Biochemist: The target is a GST N-terminal domain-containing protein from Clonostachys, possibly just one domain of it.

Target sequence: MVSGTFTLIDIPTKEPRKCWSLNPWKTRMLLNYKSINYQTEWVEYPHLQARLEPFVAPNIIGHKFSSPALELPDGKYLMDSYVIAEAIERSHPTPNLHLGNPLQQPLLDALDKLDVILEPVYKTRVPKVYLSEISKEYFHRTRSERLGMSLEQFEKENPQSLVFKKLAPIFGELNDLVKKNEGPYILGEEVSYADFILGGWLLFYKGMGDDVWDGLLESSGERKLYEGVVQALSPWTKRND

Starting minibinder, 73 residues: EFFKSFEFDAEIVGKYLEADVYLYDEDDNYLPLVELTIPIKEDIDYDDEDTVREVIEETLEEERSHGLPSQMI

In silico complex, binder last:
């Protein structure tokens, strides 16, 4: 038994297995930032409920059982990236995460607005580029049920060019938040959880392929800004397993 | 504001109020479906639609810090 070891429960890419999803990325960067000793337990989408249900109550919002989840050294479990962030900040307050800073919620709201428009891109690209066969089948089945149409039809009705055209007019809100303070981070010279929210979001789309990444950055009108954010977060994104 | 109004379908399932929440923006455009699983409380009349609407509204506000669309990935 390794004392002080945390286990991050994450959904893998197809081989070679690594992190890809914006939500577990936030927790991974957080753990890296805190220099916490952890291991990754890879769990495919269809197996999450059985793995987590004995240990945690279902999420209030969204999927009842999700990644990230975290097994603490004492065998207790946390689920949901923000629940995890709050708990880890309490137990490991240094270095400071600046959790709940005034730019955090505006940032999240701006990203949520972009993600509403981006849904046809990410929901159709995730199974193609990231998921193994078992999670791909699960993702297609469960997400098509929620959508009321197949993911193939959803993509057909919402080509990337149309999505990025709709995205461009609303990108300015995010741009302004990212540029608000001088320095590589949203708060300026100090990194915070807001940067991990943004970083996870950027890495999520960047991994979907050059067409998606270039389309996103062109829609923003701020390619260098977001490339700079990714570079500034490199100390905490080098480890992806 | 992320959304202007919402409609919902809700039912009690075990110890939870389970709801499918249909959010609409200021232009009445449909936003992605949001799923809620809310622990039930003894002092709440879950047969009263206005009461259930208030519970759902309060939950959406409390959970905004978790990211509404990002929870659906």
């Amino acid at each position: 038994m390794v004392s002080g070891t945390f286990t991050l429960i994450d959904i893998p890419t197809k081989e070679p297995r690594k992190c890809w999803s914006l939500n577990p990325w936030k927790t991974r960067m957080l753990l890296n930032y805190k220099s916490i000793n952890y291991q990754t337990e890879w769990v495919e989408y269809p197996h999450l409920q059985a793995r987590l249900e004995p240990f945690v109550a279902p999420n209030i919002i969204g999927h009842k059982f999700s990644s990230p989840a975290l097994e603490l050294p004492d065998g207790k479990y946390l689920m949901d990236s923000y629940v995890i962030a709050e708990a880890i900040e309490r137990s490991h307050p240094t270095p400071n995460l600046h959790l709940g800073n005034p730019l955090q919620q505006p940032l999240l709201d701006a990203l949520d607005k972009l993600d509403v428009i981006l849904e046809p891109v990410y929901k159709t690209r995730v199974p193609k580029v990231y998921l193994s066969e078992i999670s791909k089948e699960y993702f297609h089945r469960t997400r098509s049920e929620r959508l009321g149409m197949s993911l193939e039809q959803f993509e057909k009705e919402n080509p990337q060019s149309l999505v990025f055209k709709k995205l461009a007019p609303i990108f300015g809100e995010l741009n302004d938040l990212v540029k608000k303070n001088e320095g590589p981070y949203i708060l300026g010279e100090e990194v915070s959880y807001a940067d991990f929210i943004l970083g996870g979001w950027l890495l999520f789309y960047k991994g979907m392929g050059d067409d998606v990444w270039d389309g996103l950055l062109e829609s923003s009108g701020e390619r260098k800004l977001y490339e700079g954010v990714v570079q500034a977060l490199s100390p905490w994104t080098k480890r992806n397993d | 504001e992320f959304f202007k109004s919402f409609e919902f379908d809700a039912e009690i399932v075990g110890k939870y109020l389970e709801a499918d929440v249909y959010l609409y923006d200021e232009d009445d455009n449909y936003l992605p479906l949001v799923e809620l699983t809310i622990p039930i409380k003894e002092d709440i009349d879950y047969d009263d639609e206005d009461t259930v609407r208030e519970v759902i509204e309060e939950t959406l506000e409390e959970e905004r810090s978790h990211g509404l669309p990002s929870q659906m990935i």

Where is the site?

Structural biologist: It spans a target loop, P58 to K64, nearby D80, and helices bearing Y82, D109, D112, V116 and R146. The binder's third strand pairs with the loop, while its helices and tail reach across the site. All structures and effects on binding here are computed, not measured.

Biochemist: With the starting design as our reference, what does E35Y/T37Y/H66W do?

Structural biologist: It is predicted to be very harmful. On the third strand, both tyrosines keep the backbone pairing, but position 35 loses its salt bridge to target R146, and 37 shifts from target P58 to K64. In the first helix, tryptophan loses histidine's hold on target D80 and Y82. No substitution can be blamed alone.

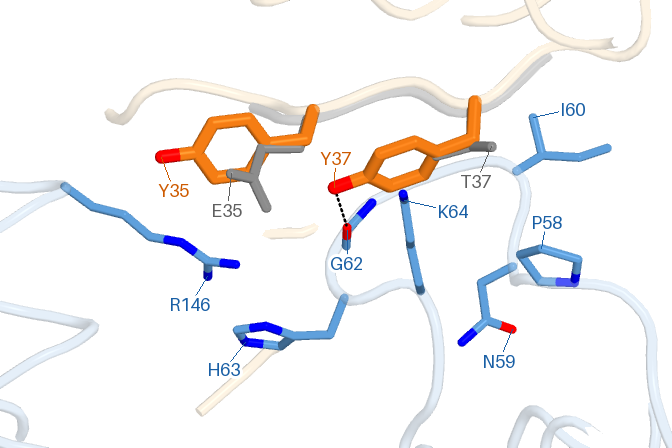
T37Y and E35Y near target P58, K64 and R146, with old side chains gray, new ones orange and target residues blue. In every panel, a dashed line is a polar contact in that particular model; the discussion ignores those that don't recur across predictions.

Biochemist: What about L33I/I38F/M72L?

Structural biologist: The calculation strongly disfavors it. Strand positions 33 and 38 only graze the target before and after. In the second helix, M72 rests against target G62 and hydrogen-bonds through its backbone to H63, whereas leucine finds no stable contact. That loss may contribute.

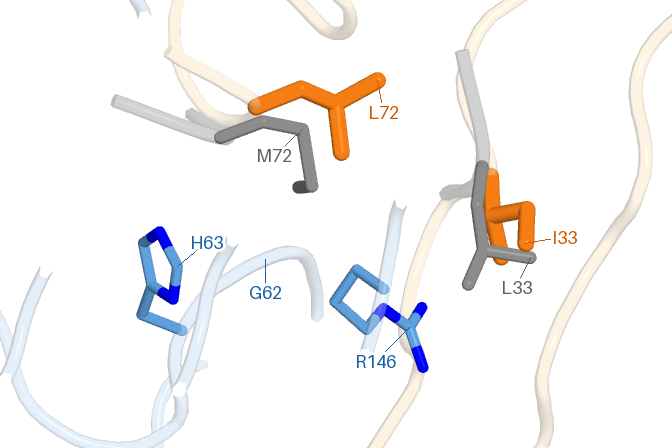
M72L and L33I with target G62, H63 and R146.

Biochemist: And E63V/R64Y/M72W?

Structural biologist: Binding is predicted to weaken greatly. In the first helix, V63 keeps target I61 but loses I60, and Y64 gives up a salt bridge to target D109 and a backbone bond to Q105. W72 leaves methionine's contacts behind, perhaps because its rigid ring fits poorly there.

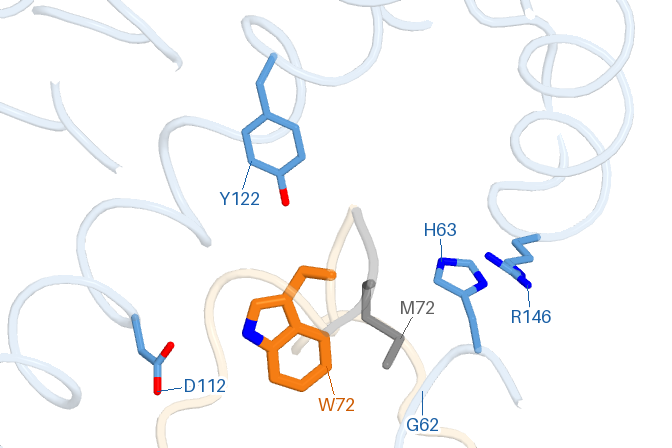
M72W with target G62, H63, D112 and Y122.

Biochemist: How does E18Q/S65R fare?

Structural biologist: It is predicted to be harmless, without gain. Removing the charge at 18, on the second strand, costs a salt bridge to target K64, while R65 in the first helix forms one with target E86 and stays against Y82. The changes may offset each other.

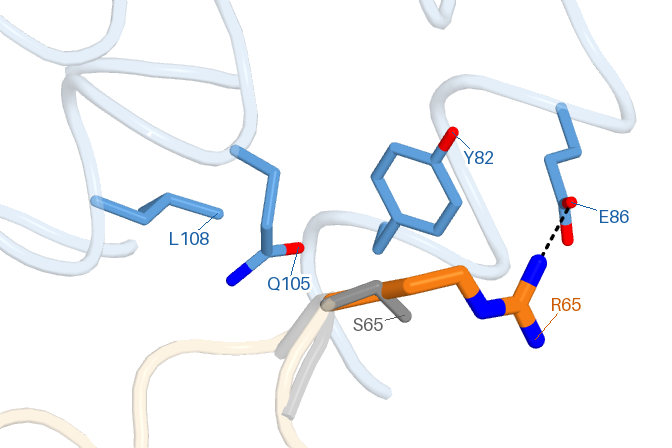
S65R beside target Y82 and E86.

Biochemist: What happens with L31Y/R64K?

Structural biologist: Predicted binding hardly moves. On the third strand, Y31 preserves the contact with target V116 and adds a hydrogen bond to D112. K64 remains positive yet loses arginine's salt bridge to target D109, so this may be another even trade.

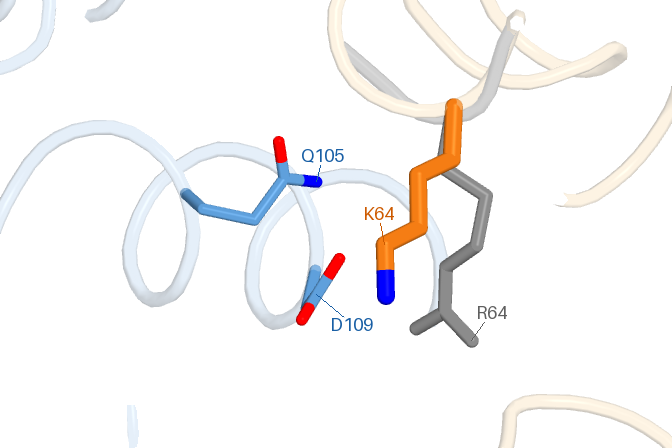
R64K near target Q105 and D109.

Biochemist: And L36P/E63Y/S65G?

Structural biologist: That design is disfavored by the calculation. P36 loses most of leucine's contact with target I61, and neighboring E35 loses its backbone bond to target G62, suggesting that proline distorts the strand. Y63 still lies against target I60 and I61, while G65 exchanges target Y82 for a backbone bond to Q105.

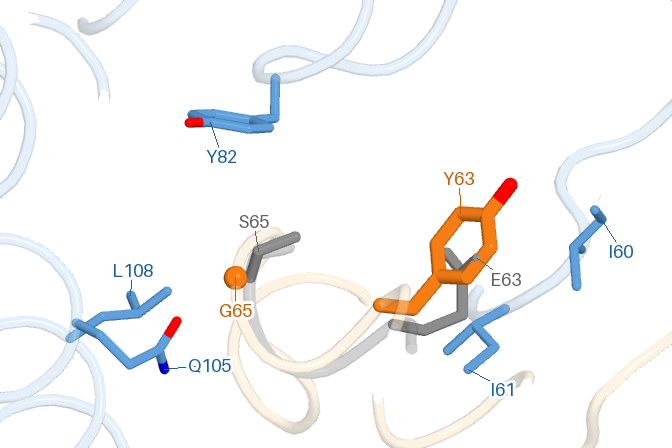
E63Y and S65G with target I60, I61, Y82 and Q105.

Biochemist: What does F2V/R64Y do?

Structural biologist: It is predicted to be harmful. F2, in the binder's opening loop, covers target D112, K113 and V116, and the smaller valine seems unable to reach them. Y64 also has no lasting contact, losing arginine's bonds to target Q105 and D109.

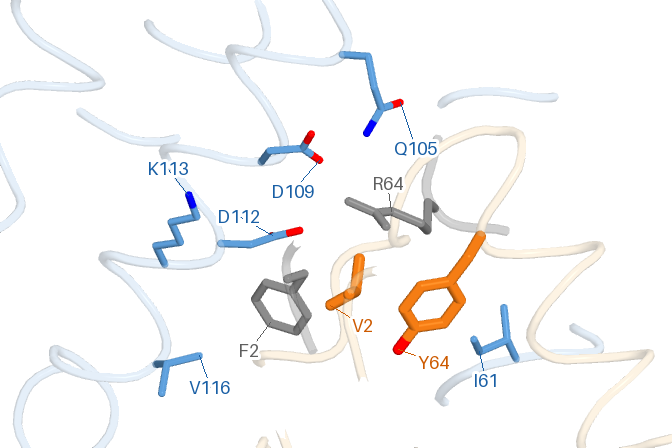
F2V and R64Y with target Q105, D109, D112, K113 and V116.

Biochemist: How about R64K/S65K/Q71K?

Structural biologist: The calculation is indifferent, so the starting design remains the reference. K64 keeps target Q105 but loses the D109 bridge, and K65 stays against target Y82. In the second helix, K71 turns a hydrogen bond with target D80 into a salt bridge and touches I61, possibly compensating.

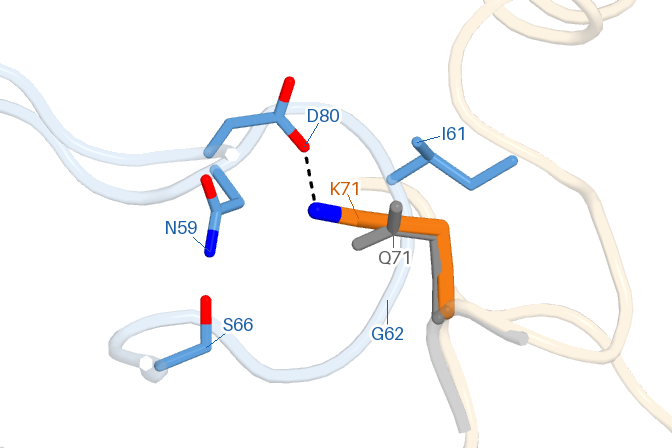
Q71K near target I61 and D80.

Biochemist: And E63K/L68K/M72I?

Structural biologist: This is predicted to weaken binding. K63 still meets target I60 and I61, but K68 in the second helix loses leucine's close fit with I61 and its backbone bond to target D112. I72 moves from target G62 and H63 to Y122. Either loss could matter.

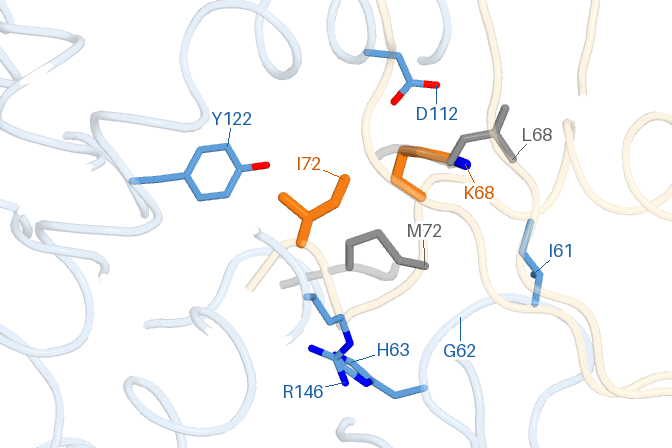
M72I and L68K with target I61, G62, H63, D112 and Y122.

Biochemist: What comes of E63Y/S65P/P69A?

Structural biologist: It is predicted to be helpful and becomes the reference. Y63 lays its ring against target I60 and I61, a plausibly better match for these nonpolar residues than glutamate. P65 keeps target Y82. A69, which unlike proline has an amide hydrogen, gains a backbone bond to target D112. The credit belongs to the set, especially as E63Y also appears in a disfavored design.

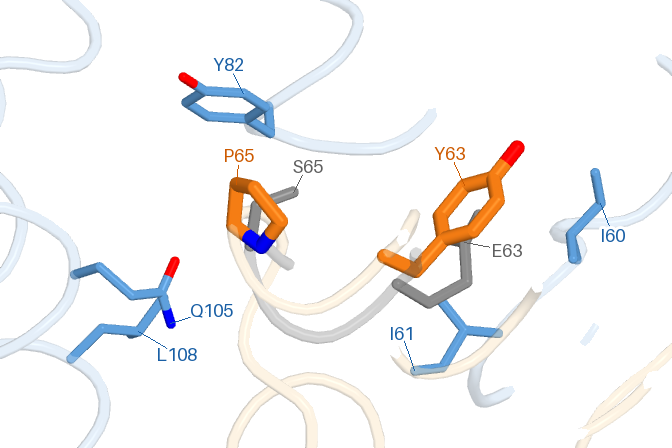
E63Y and S65P with target I60, I61 and Y82.

Biochemist: On that reference, what does F2L/R64Y do?

Structural biologist: It is predicted to be neutral. L2 retains only target D112 from phenylalanine's broad patch. Y64 now lies against target Q105 and hydrogen-bonds to D109, which it fails to do in earlier designs, so its fit seems to depend on its surroundings.

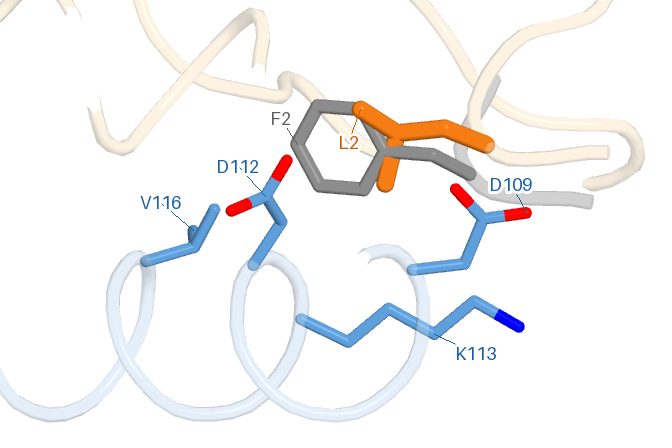
F2L with target D109, D112, K113 and V116.

Biochemist: And R64E/S70H?

Structural biologist: The calculation shows no real preference. E64 keeps the backbone bond to target Q105, which needs no particular side-chain charge. In the second helix, H70 reaches target L22 and L108 and hydrogen-bonds to D112, but binder L68 loses its own bond to D112.

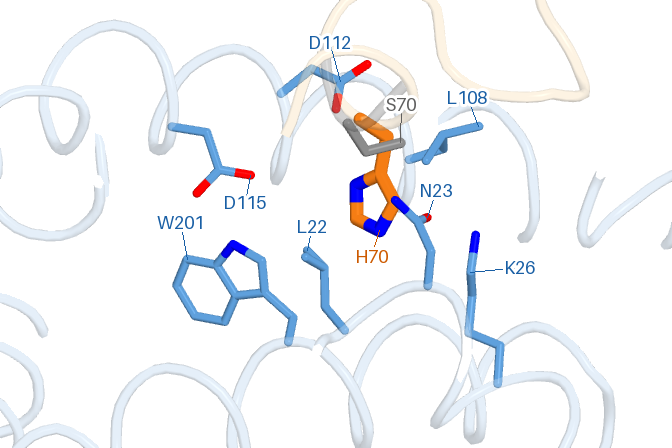
S70H among target L22, N23, L108 and D112.

Biochemist: What about L31F/L36I?

Structural biologist: Together they are predicted to be harmless. F31 still meets target V116, and I36 still meets target I61. Both strand positions stay hydrophobic, which probably lets them do the same jobs.

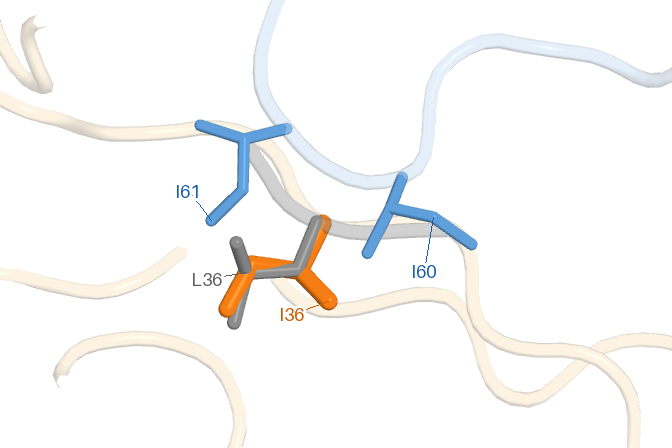
L36I beside target I60 and I61.

Biochemist: How does L33E/R64K/M72E come out?

Structural biologist: Predicted binding is about the same. E33 remains peripheral, and K64 keeps the backbone bond to target Q105. E72 replaces methionine's contacts with salt bridges to target K123 and R146 and a backbone bond to R143. Binder D20 loses its own bridge to R146, perhaps through competition.

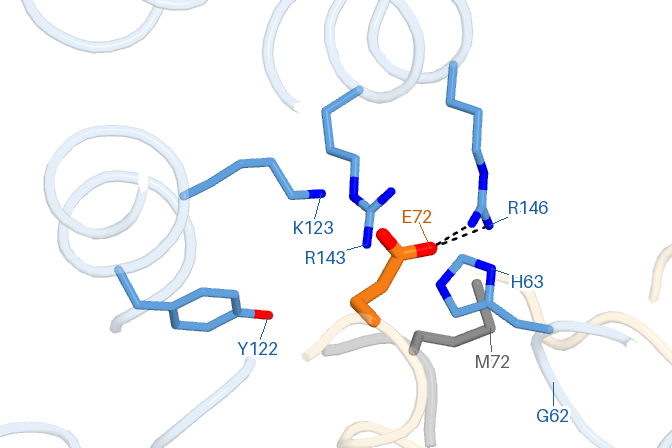
M72E with target K123, R143 and R146.

Biochemist: And L36F/R64Y?

Structural biologist: It is neither favored nor disfavored by the calculation. F36 maintains contact with target I61, and Y64 hydrogen-bonds to target D109. Binder T59 gains I61 while V34 and L68 lose it, suggesting rearranged rather than improved packing.

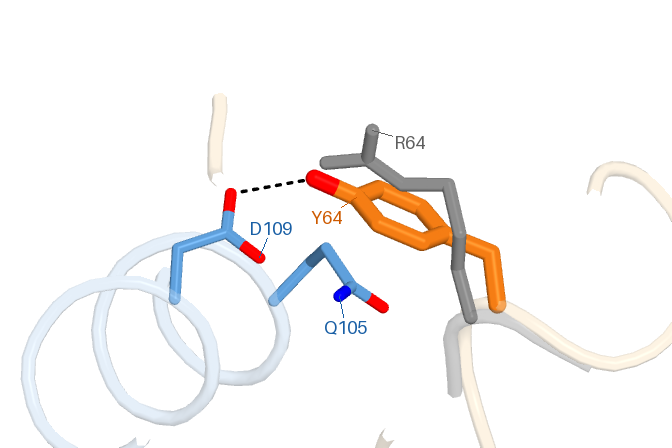
R64Y beside target Q105 and D109.

Biochemist: What does L33V/E35W/S70K give?

Structural biologist: Little change is predicted. V33 has no stable contact. W35 keeps the strand pairing and lies against target G62, H63 and R146, but the salt bridges to R146 disappear. K70 may compensate by pairing its positive charge with target D112 and D115.

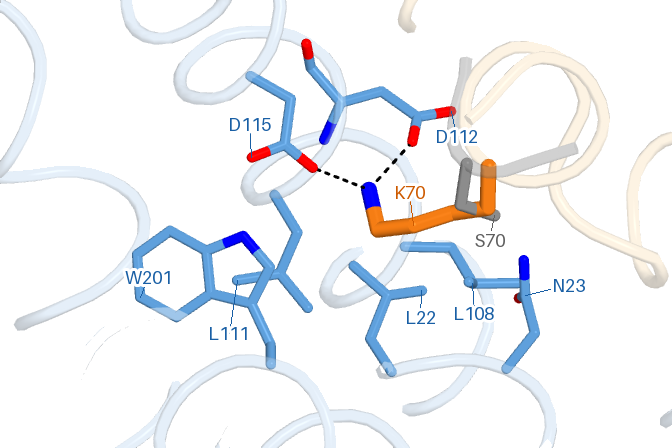
S70K among target L22, L111, D112 and D115.

Biochemist: How about E35Y/H66L?

Structural biologist: The pair is predicted to be harmless, and the reference stays. Y35 keeps its backbone bond to target G62 but loses the R146 salt bridge, and L66 lets go of target D80 and Y82. The contacts do not explain why this is tolerated when similar losses accompany a large setback in E35Y/T37Y/H66W.

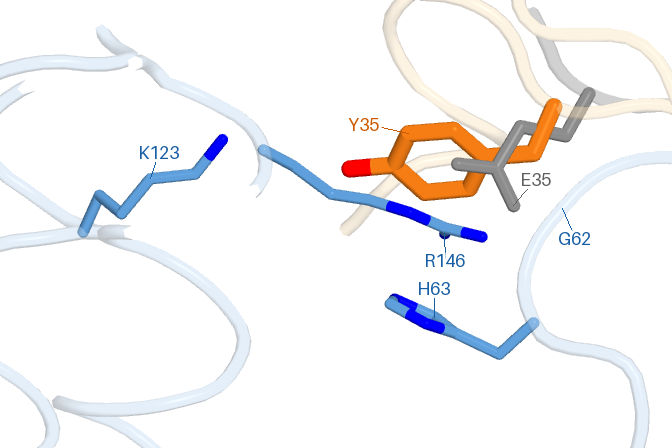
E35Y near target G62 and R146.

Biochemist: And P32V/Q71K?

Structural biologist: This is predicted to strengthen binding and becomes the reference. On the third strand, V32 has less contact with target V116 than proline does. K71 stays against target I61 and converts the D80 hydrogen bond into a salt bridge. That pairing is a plausible cause, but Q71K never appears alone, and its earlier combination is neutral.

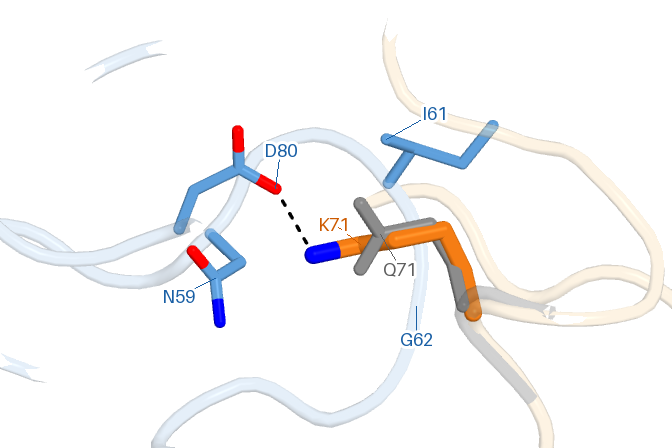
Q71K with target N59, I61, G62 and D80.

Biochemist: Which design is best overall?

Structural biologist: The one carrying P32V/E63Y/S65P/P69A/Q71K, which the calculation strongly favors over the start and whose interface is predicted with confidence.

Its sequence: EFFKSFEFDAEIVGKYLEADVYLYDEDDNYLVLVELTIPIKEDIDYDDEDTVREVIEETLEEYRPHGLASKMI

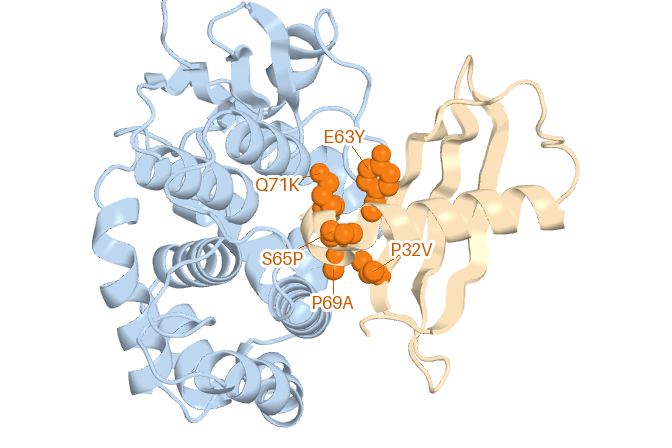
The final complex, with the target pale blue, the binder pale orange and side chains that differ from the start as orange spheres.

Biochemist: So what does this target want from a binder?

Structural biologist: The predictions favor a strand whose backbone at 35 and 37 pairs with target G62 and I60, with nonpolar or aromatic side chains at binder 34, 36 and 63 around target I61. The favored design also sets P65 against target Y82, the backbone of 68 to 70 against target D112, and H66 and K71 beside target D80. Binder F2 and L31 cover target V116, I73 nestles among target L22, Y122 and F204, and acidic residues at 18, 20 and 35 meet target K64 and R146.

Binder positions 31 and 70 appear tolerant, and 64 and 66 depend on context. Combinations with proline at 36, valine at 2, tyrosine at 37, lysine at 68, or leucine, isoleucine or tryptophan at 72 are disfavored, although glutamate at 72 finds new partners. Since the substitutions come in groups, these are cautions rather than individual verdicts. Overall, the predictions favor keeping the strand paired, the nonpolar loop residues covered and the target's charges matched.